Q: How can a nanobody grip a surface where small nonpolar side chains sit among charged ones, and covering a polar group costs energy unless it finds a partner? That is the problem on this phosphoribosyltransferase.

The target sequence: MKIRNYSWNDFDAAVMASQRPEGKSLYGLPRGGLIFAVALSHKYNLPLIDYPDSHTILIDDIADKGKNIYKARQQFGLLTAVVLVKRHSCRASNILFIEEVKTEDWIVFPWENKEKAQEDYRQYISRK

The starting nanobody, or binder: QVQLQESGGGLVQPGGSLRLSCAASGFTSKYVAMGWFRQAPGKEREFVAASITGATFTNYADSVKGRFTISTDNAKNTVYLQMNSLNSGDTAVYYCAATEGNSWSFSSASRYKYWGQGTQVTVSS

Modelled complex:
């Protein structure tokens, strides 16, 4: 397991490679999902909303175990999610992704503080 | 206008290695999705690996994970497929495929607009 730096170029390529989400609005899962949601909102002219409905697409940065998606679905219904990265081990249904990975690499997205991200990684590996 | 040229195929013994190359030209986008597919006689074309030029994304079919590595040379718009630990099940015509944007799934052949003519890989003892 190692740190993988996800660059702004990677993010730009991911937005370029995306398809228009099949819905009427976007809900970014805080905090990490918000930046991808803003990019998709601008690219596809889809509104960002604070309270999802049945036509809302959930947006997140990574689906590791799917906890944040599960929480949102318990509150708002069985909504489709779109993520930048999905781990192969994530079993949640109806997740569209730019990239699926089998590695356990710790992904640091370009908007994150590098020092804090390294500390979060150290805490994560200390629990294994 | 867009052209894809594969090279590097050939005959190899089981356990051997080959490196395929695909040179791409005529694209105007900074980022191009590029993939490798293969087709054995009498079978459907199947996904092998994909990435995007200018980014670090990689995706692999389960049957090749750990044995095959995709990489890119962004300066030359070239994608490579390093194939190690080859076995008879890897015998096929290997196709390079590409598209500019609008690709949600790297593994779906229908998402790729441009295709090379293929290069034969034969694994036999």
């Amino acid at each position: 397991m190692k740190i993988r730096n996800y660059s702004w170029n990677d993010f730009d390529a991911a937005v370029m490679a995306s398809q228009r989400p099949e819905g009427k609005s976007l809900y970014g899962l805080p905090r990490g999902g918000l930046i991808f949601a803003v990019a998709l909102s601008h690219k596809y002219n889809l509104p960002l909303i604070d309270y999802p409905d049945s036509h809302t697409i959930l947006i997140d940065d990574i689906a590791d175990k799917g906890k944040n998606i599960y929480k949102a679905r318990q509150q708002f219904g069985l909504l489709t999610a779109v993520v930048l990265v999905k781990r192969h081990s994530c079993r949640a249904s109806n997740i569209l992704f730019i990239e699926e990975v089998k590695t356990e690499d710790w992904i640091v997205f370009p908007w994150e503080n590098k020092e804090k991200a390294q500390e979060d990684y150290r805490q994560y590996i200390s629990r294994k | 206008q867009v052209q894809l040229q594969e090279s590097g195929g050939g005959l190899v013994q089981p356990g051997g290695s080959l490196r395929l190359s695909c040179a791409a030209s005529g694209f105007t986008s900074k980022y191009v999705a590029m993939g490798w597919f293969r087709q054995a006689p009498g079978k459907e074309r199947e996904f092998v690996a994909a990435s995007i030029t200018g980014a670090t994304f990689t995706n692999y079919a389960d049957s090749v994970k750990g044995r095959f590595t995709i990489s890119t040379d962004n300066a030359k718009n070239t994608v490579y497929l390093q194939m190690n630990s080859l076995n008879s099940g890897d015998t096929a015509v290997y196709y390079c495929a590409a598209t500019e944007g609008n690709s949600w799934s790297f593994s779906s052949a229908s998402r790729y607009k441009y295709w090379g003519q293929g290069t034969q890989v034969t694994v036999s003892s």

A: It has to match both shape and polarity. All structures and outcomes here are computed, and none is measured by experiment. Numbering runs sequentially along each chain, without an antibody scheme. Each variant is compared with the incumbent, the best design so far.

Q: What happens with Y31S in the binder's CDR1 loop and F57V in CDR2?

A: The starting design has no reliable pose, so none of its residues has assignable contacts. Shrinking these two aromatics is predicted to weaken binding, and the pose remains uncertain.

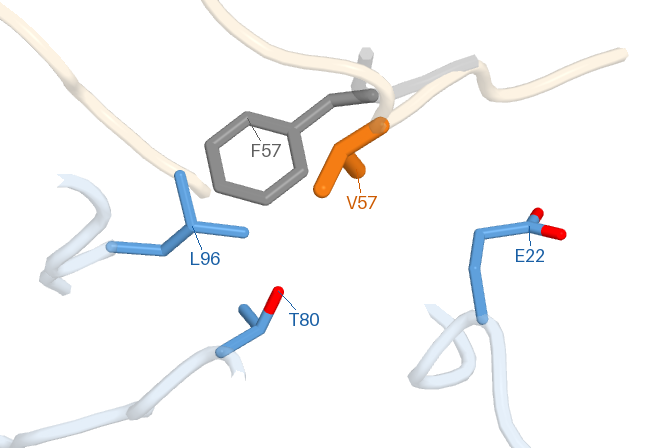
F57V near target Glu22, Thr80 and Leu96, with the old binder laid onto the new pose, the old side chain gray, the new one orange and target residues blue. In every panel, a dashed line is a polar contact in that particular model; the text goes by what most predictions agree on, which may be fewer bonds.

Q: And F57W, with G101F in CDR3?

A: Both changes add aromatic bulk. The variant comes out behind in the prediction, with no trustworthy geometry to explain why.

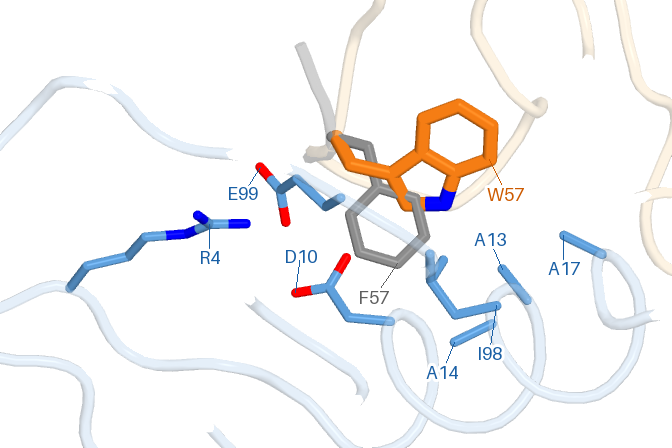
F57W, with target residues including Asp10, Ala14 and Ile98.

Q: What about A33L in CDR1?

A: Replacing a methyl with a larger, branched group is predicted to weaken binding. The binder's placement stays unresolved.

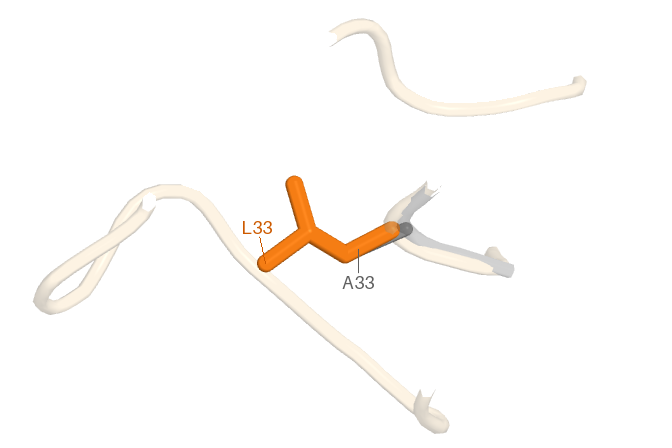
A33L, with the old binder laid onto the new pose and no target residue close enough to draw.

Q: Suppose Y31Q is paired with G54N in CDR2?

A: That puts an amide, able to donate and accept hydrogen bonds, in each loop. In the prediction the pair comes out behind, and no partners can be identified.

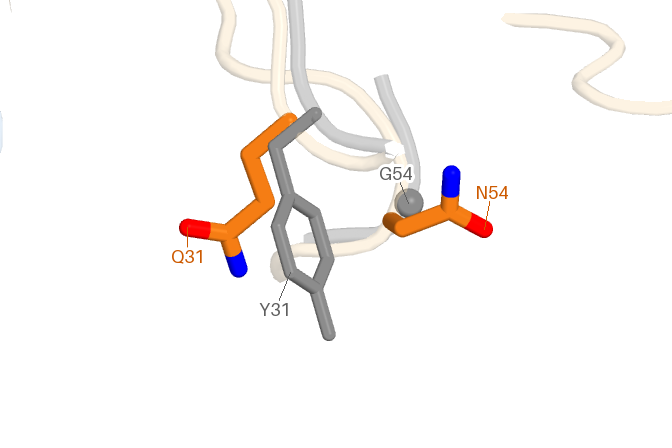
Y31Q and G54N, with the old binder laid onto the new pose and no target residue in range.

Q: And G54S alone?

A: This too is predicted to weaken binding, without a dependable pose. Glycine permits backbone angles that serine disfavors, but nothing here confirms that as the cause.

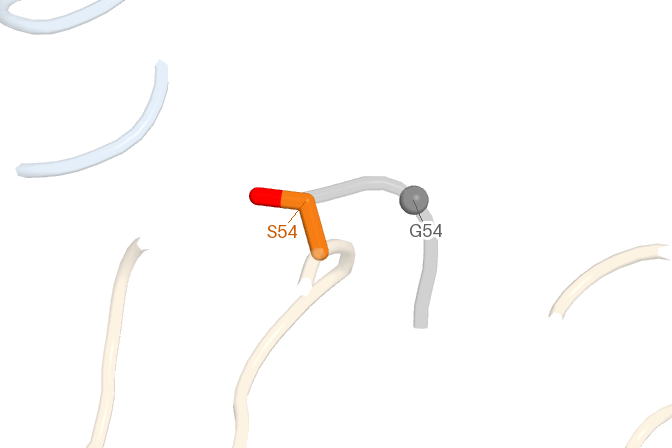
G54S, with the old binder laid onto the new pose and no target residue nearby.

Q: How do I52G and N102I fare?

A: CDR2 loses a hydrophobic side chain while CDR3 gains one. The variant comes out behind in the prediction, its docking still uncertain.

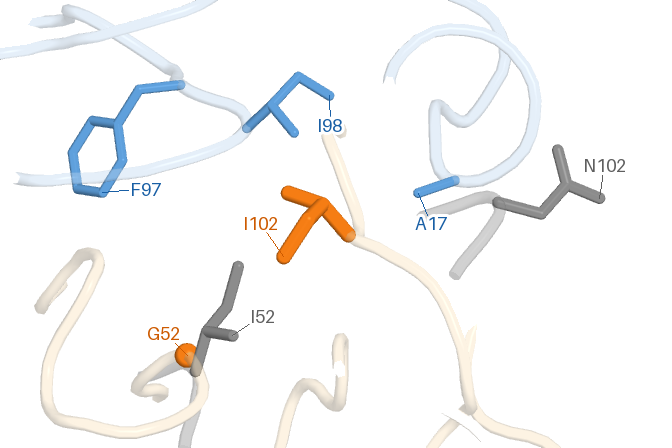
N102I and I52G, with the old binder laid onto the new pose, beside target Ala17, Phe97 and Ile98.

Q: What about A55L and N59R?

A: Adding bulk and positive charge to CDR2 is predicted to weaken binding. There are no reliable contacts to interpret, and the starting design remains the incumbent.

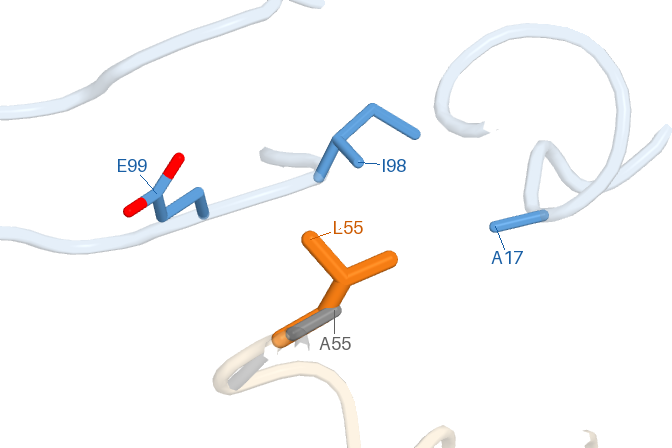
A55L, with the old binder laid onto the new pose, near target Ala17, Ile98 and Glu99.

Q: And F57I with R111K in CDR3?

A: Neither Phe57 nor Arg111 has a known partner. The variant comes out far ahead in the prediction and becomes the incumbent, now with a credible pose.

Binder Ile57 packs against target Ala14 on a helix and against Ile98 and Glu99, while Lys111 only grazes target Gln19. A compact, branched hydrocarbon plausibly suits the space between those target segments, though this pair cannot separate the two changes.

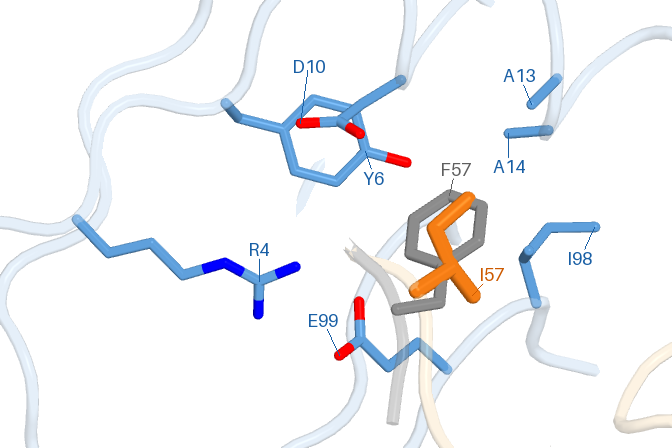
F57I, with target residues including Ala13, Ala14, Ile98 and Glu99.

Q: From that incumbent, what do Y31K and F106G do?

A: Binder Tyr31 hydrogen-bonds to target Asn9, including its backbone, and to Asp12. It lies against both, as well as Ala13 and Met16. In CDR3, Phe106 rests on target Ala17.

The changes are predicted to weaken binding sharply and are dropped. The pose becomes unreliable, perhaps because two packing rings disappear at once. Lysine could pair with an aspartate, but it offers no broad, flat face.

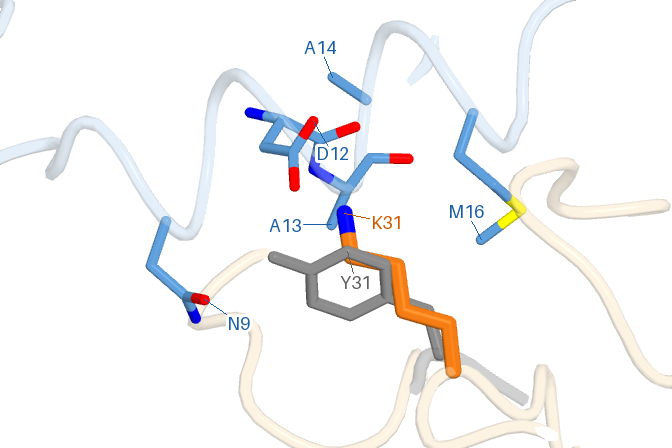
Y31K laid onto the earlier design's pose, with target residues including Asn9, Asp12 and Met16.

Q: What about T56I with F106Y?

A: Binder Thr56 hydrogen-bonds to target Arg4 and Asp10 through both backbone and side chain, and fits against Asp10. Phe106 still touches Ala17.

This variant comes out far behind in the prediction, with no dependable pose, so the incumbent stays. Isoleucine removes a hydroxyl beside two charged groups, while tyrosine adds one near a nonpolar contact. Either mismatch could be responsible.

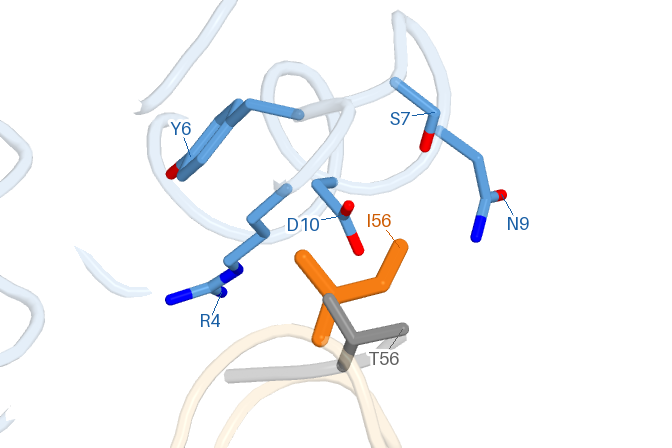
T56I laid onto the earlier design's pose, with target residues including Arg4 and Asp10.

Q: And S105N in CDR3?

A: Binder Ser105 sits against target Phe97, and their backbones share a hydrogen bond. The change is predicted to strengthen binding and is carried forward.

Asn105 keeps both contacts, and neighboring Trp104 gains a backbone-to-backbone hydrogen bond with target Ala17. The new amide has no evident hydrogen-bond partner on the target, so it may act by adjusting the loop's shape.

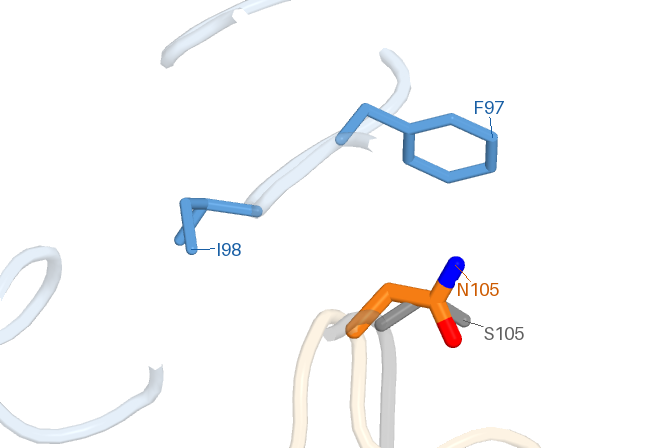
S105N beside target Phe97 and Ile98.

Q: What happens with G101P and S103P in the same loop?

A: Binder Gly101 just brushes target Met16, and Ser103 makes a backbone hydrogen bond with the backbone of Ala17. The prediction puts the double proline variant ahead, making it the incumbent.

Now Pro101 bonds backbone to backbone with Ala17, and Pro103 leans on target Gln19. Binder Asn102 gains packing against Met16 and a hydrogen bond to Lys43. Trp104 trades its packing on target Ser18, Gln19 and Val82 for packing on Ala17. Proline restricts backbone motion, so the pair may hold CDR3 in a shape that fits, although neither can be credited alone.

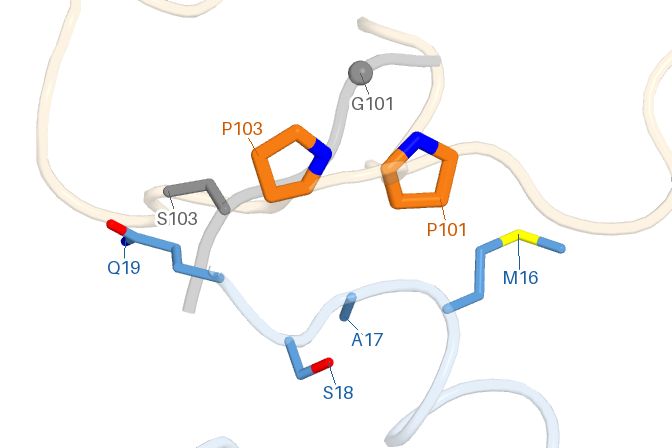
S103P and G101P, with target Met16, Ala17, Ser18 and Gln19.

Q: How about I57F together with N102K?

A: In the incumbent, Ile57 nestles against target Ala13, Ala14, Ile98 and Glu99, while Asn102 contacts Met16 and Lys43. Together the changes are predicted to weaken binding greatly, and neither is kept.

Phe57 reaches target Tyr6 and Asp10 but leaves Ala13. Lys102 of the binder moves to Ala17 and Ile98, hydrogen-bonding to both backbones, and no longer meets Lys43, whose charge it shares. In CDR1, Lys30 loses its salt bridge to target Asp12, and Tyr31 loses its packing and backbone hydrogen bond at Asn9. These distant losses suggest that the whole binder shifts, which CDR3's added contacts apparently cannot offset.

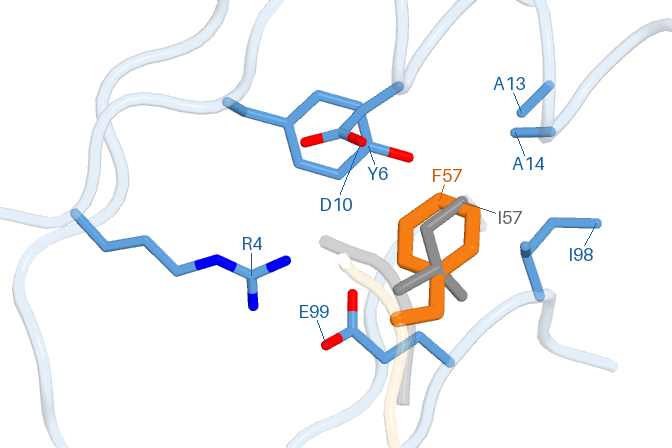
I57F, with target residues including Tyr6, Asp10, Ala13 and Ala14.

Q: And Y31H with P101V?

A: Tyr31 has its hydrogen bonds and packing along the target helix, and Pro101 its backbone bond to Ala17. This pair comes out far behind in the prediction, leaving the incumbent in place.

His31 retains only packing against Ala13 and Met16, and Val101 touches Gln19 instead of bonding to Ala17. Binder Thr56 also loses its backbone bond to Arg4, and Ile57 its contact with Ala13. Histidine may be too short to reach Asn9 and Asp12, and valine may loosen the loop, but their effects are entangled.

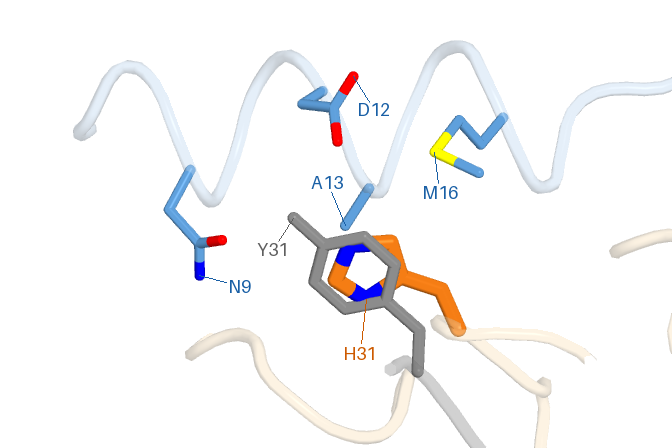
Y31H, with target Asn9, Asp12, Ala13 and Met16.

Q: What does I57F do by itself?

A: Ile57 starts against the same Ala13, Ala14, Ile98 and Glu99. The single change is predicted to weaken binding by a wide margin and is discarded.

Phe57 again swaps Ala13 for Tyr6 and Asp10. Binder Tyr31 stops packing against Asn9, and Asn59 loses a hydrogen bond to the backbone of target Ile98. The ring touches more residues, yet seems to push other anchors out of place. Since Lys111 is still present, this isolates isoleucine's advantage at position 57 in this design.

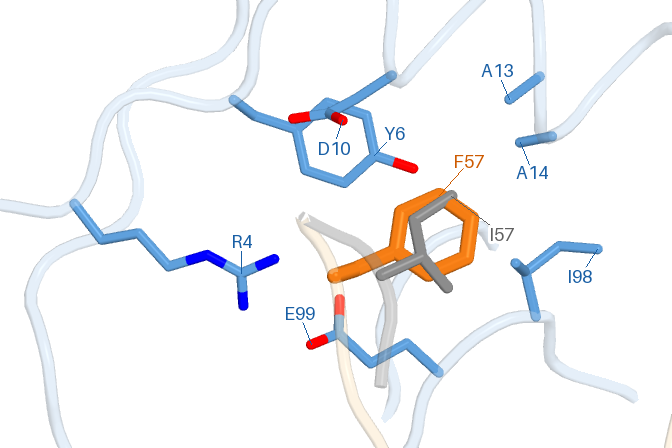
I57F alone, with target residues including Asp10, Ala14, Ile98 and Glu99.

Q: Which design is best overall?

A: The one carrying F57I, G101P, S103P, S105N and R111K. It comes out far ahead of the start in the prediction, with a confidently modelled interface.

Its sequence: QVQLQESGGGLVQPGGSLRLSCAASGFTSKYVAMGWFRQAPGKEREFVAASITGATITNYADSVKGRFTISTDNAKNTVYLQMNSLNSGDTAVYYCAATEPNPWNFSSASKYKYWGQGTQVTVSS

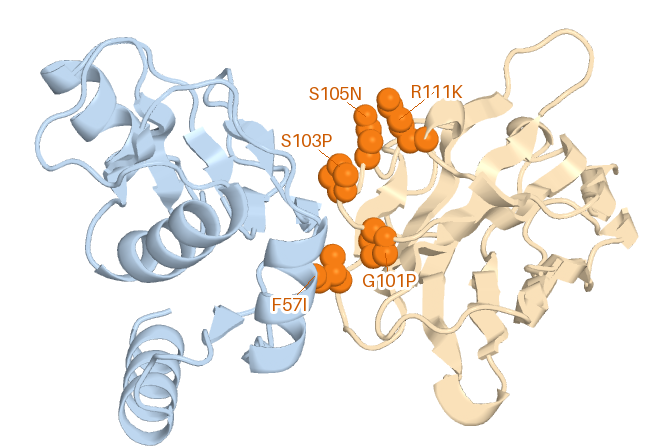
The final complex, with the target pale blue, the binder pale orange and side chains that differ from the start as orange spheres.

Q: So what does this target want from a binder?

A: Most clearly, the predictions favor isoleucine at binder position 57, between the target's helical alanines and Ile98. Around it they favor precise polar partners: Tyr31 for target Asn9 and Asp12, Lys30 for Asp12, and Thr56 for Arg4 and Asp10. Binder Thr58 and Asn59 add hydrogen bonds along target Ile98 to Glu100. In the framework, Asp62 forms a salt bridge with target Lys102, though it also lies near the like-charged Glu100.

In CDR3 they favor prolines at 101 and 103 and asparagine at 105, although Asn105 ends up without a direct contact. That loop offers the backbones of Pro101 and Trp104 to target Ala17, the Asn102 amide to Lys43, and the Phe106 ring to Phe97.

The predictions argue against aromatic bulk at 57. They also caution against replacing Tyr31, Thr56 or Phe106, though those residues are only ever changed in pairs.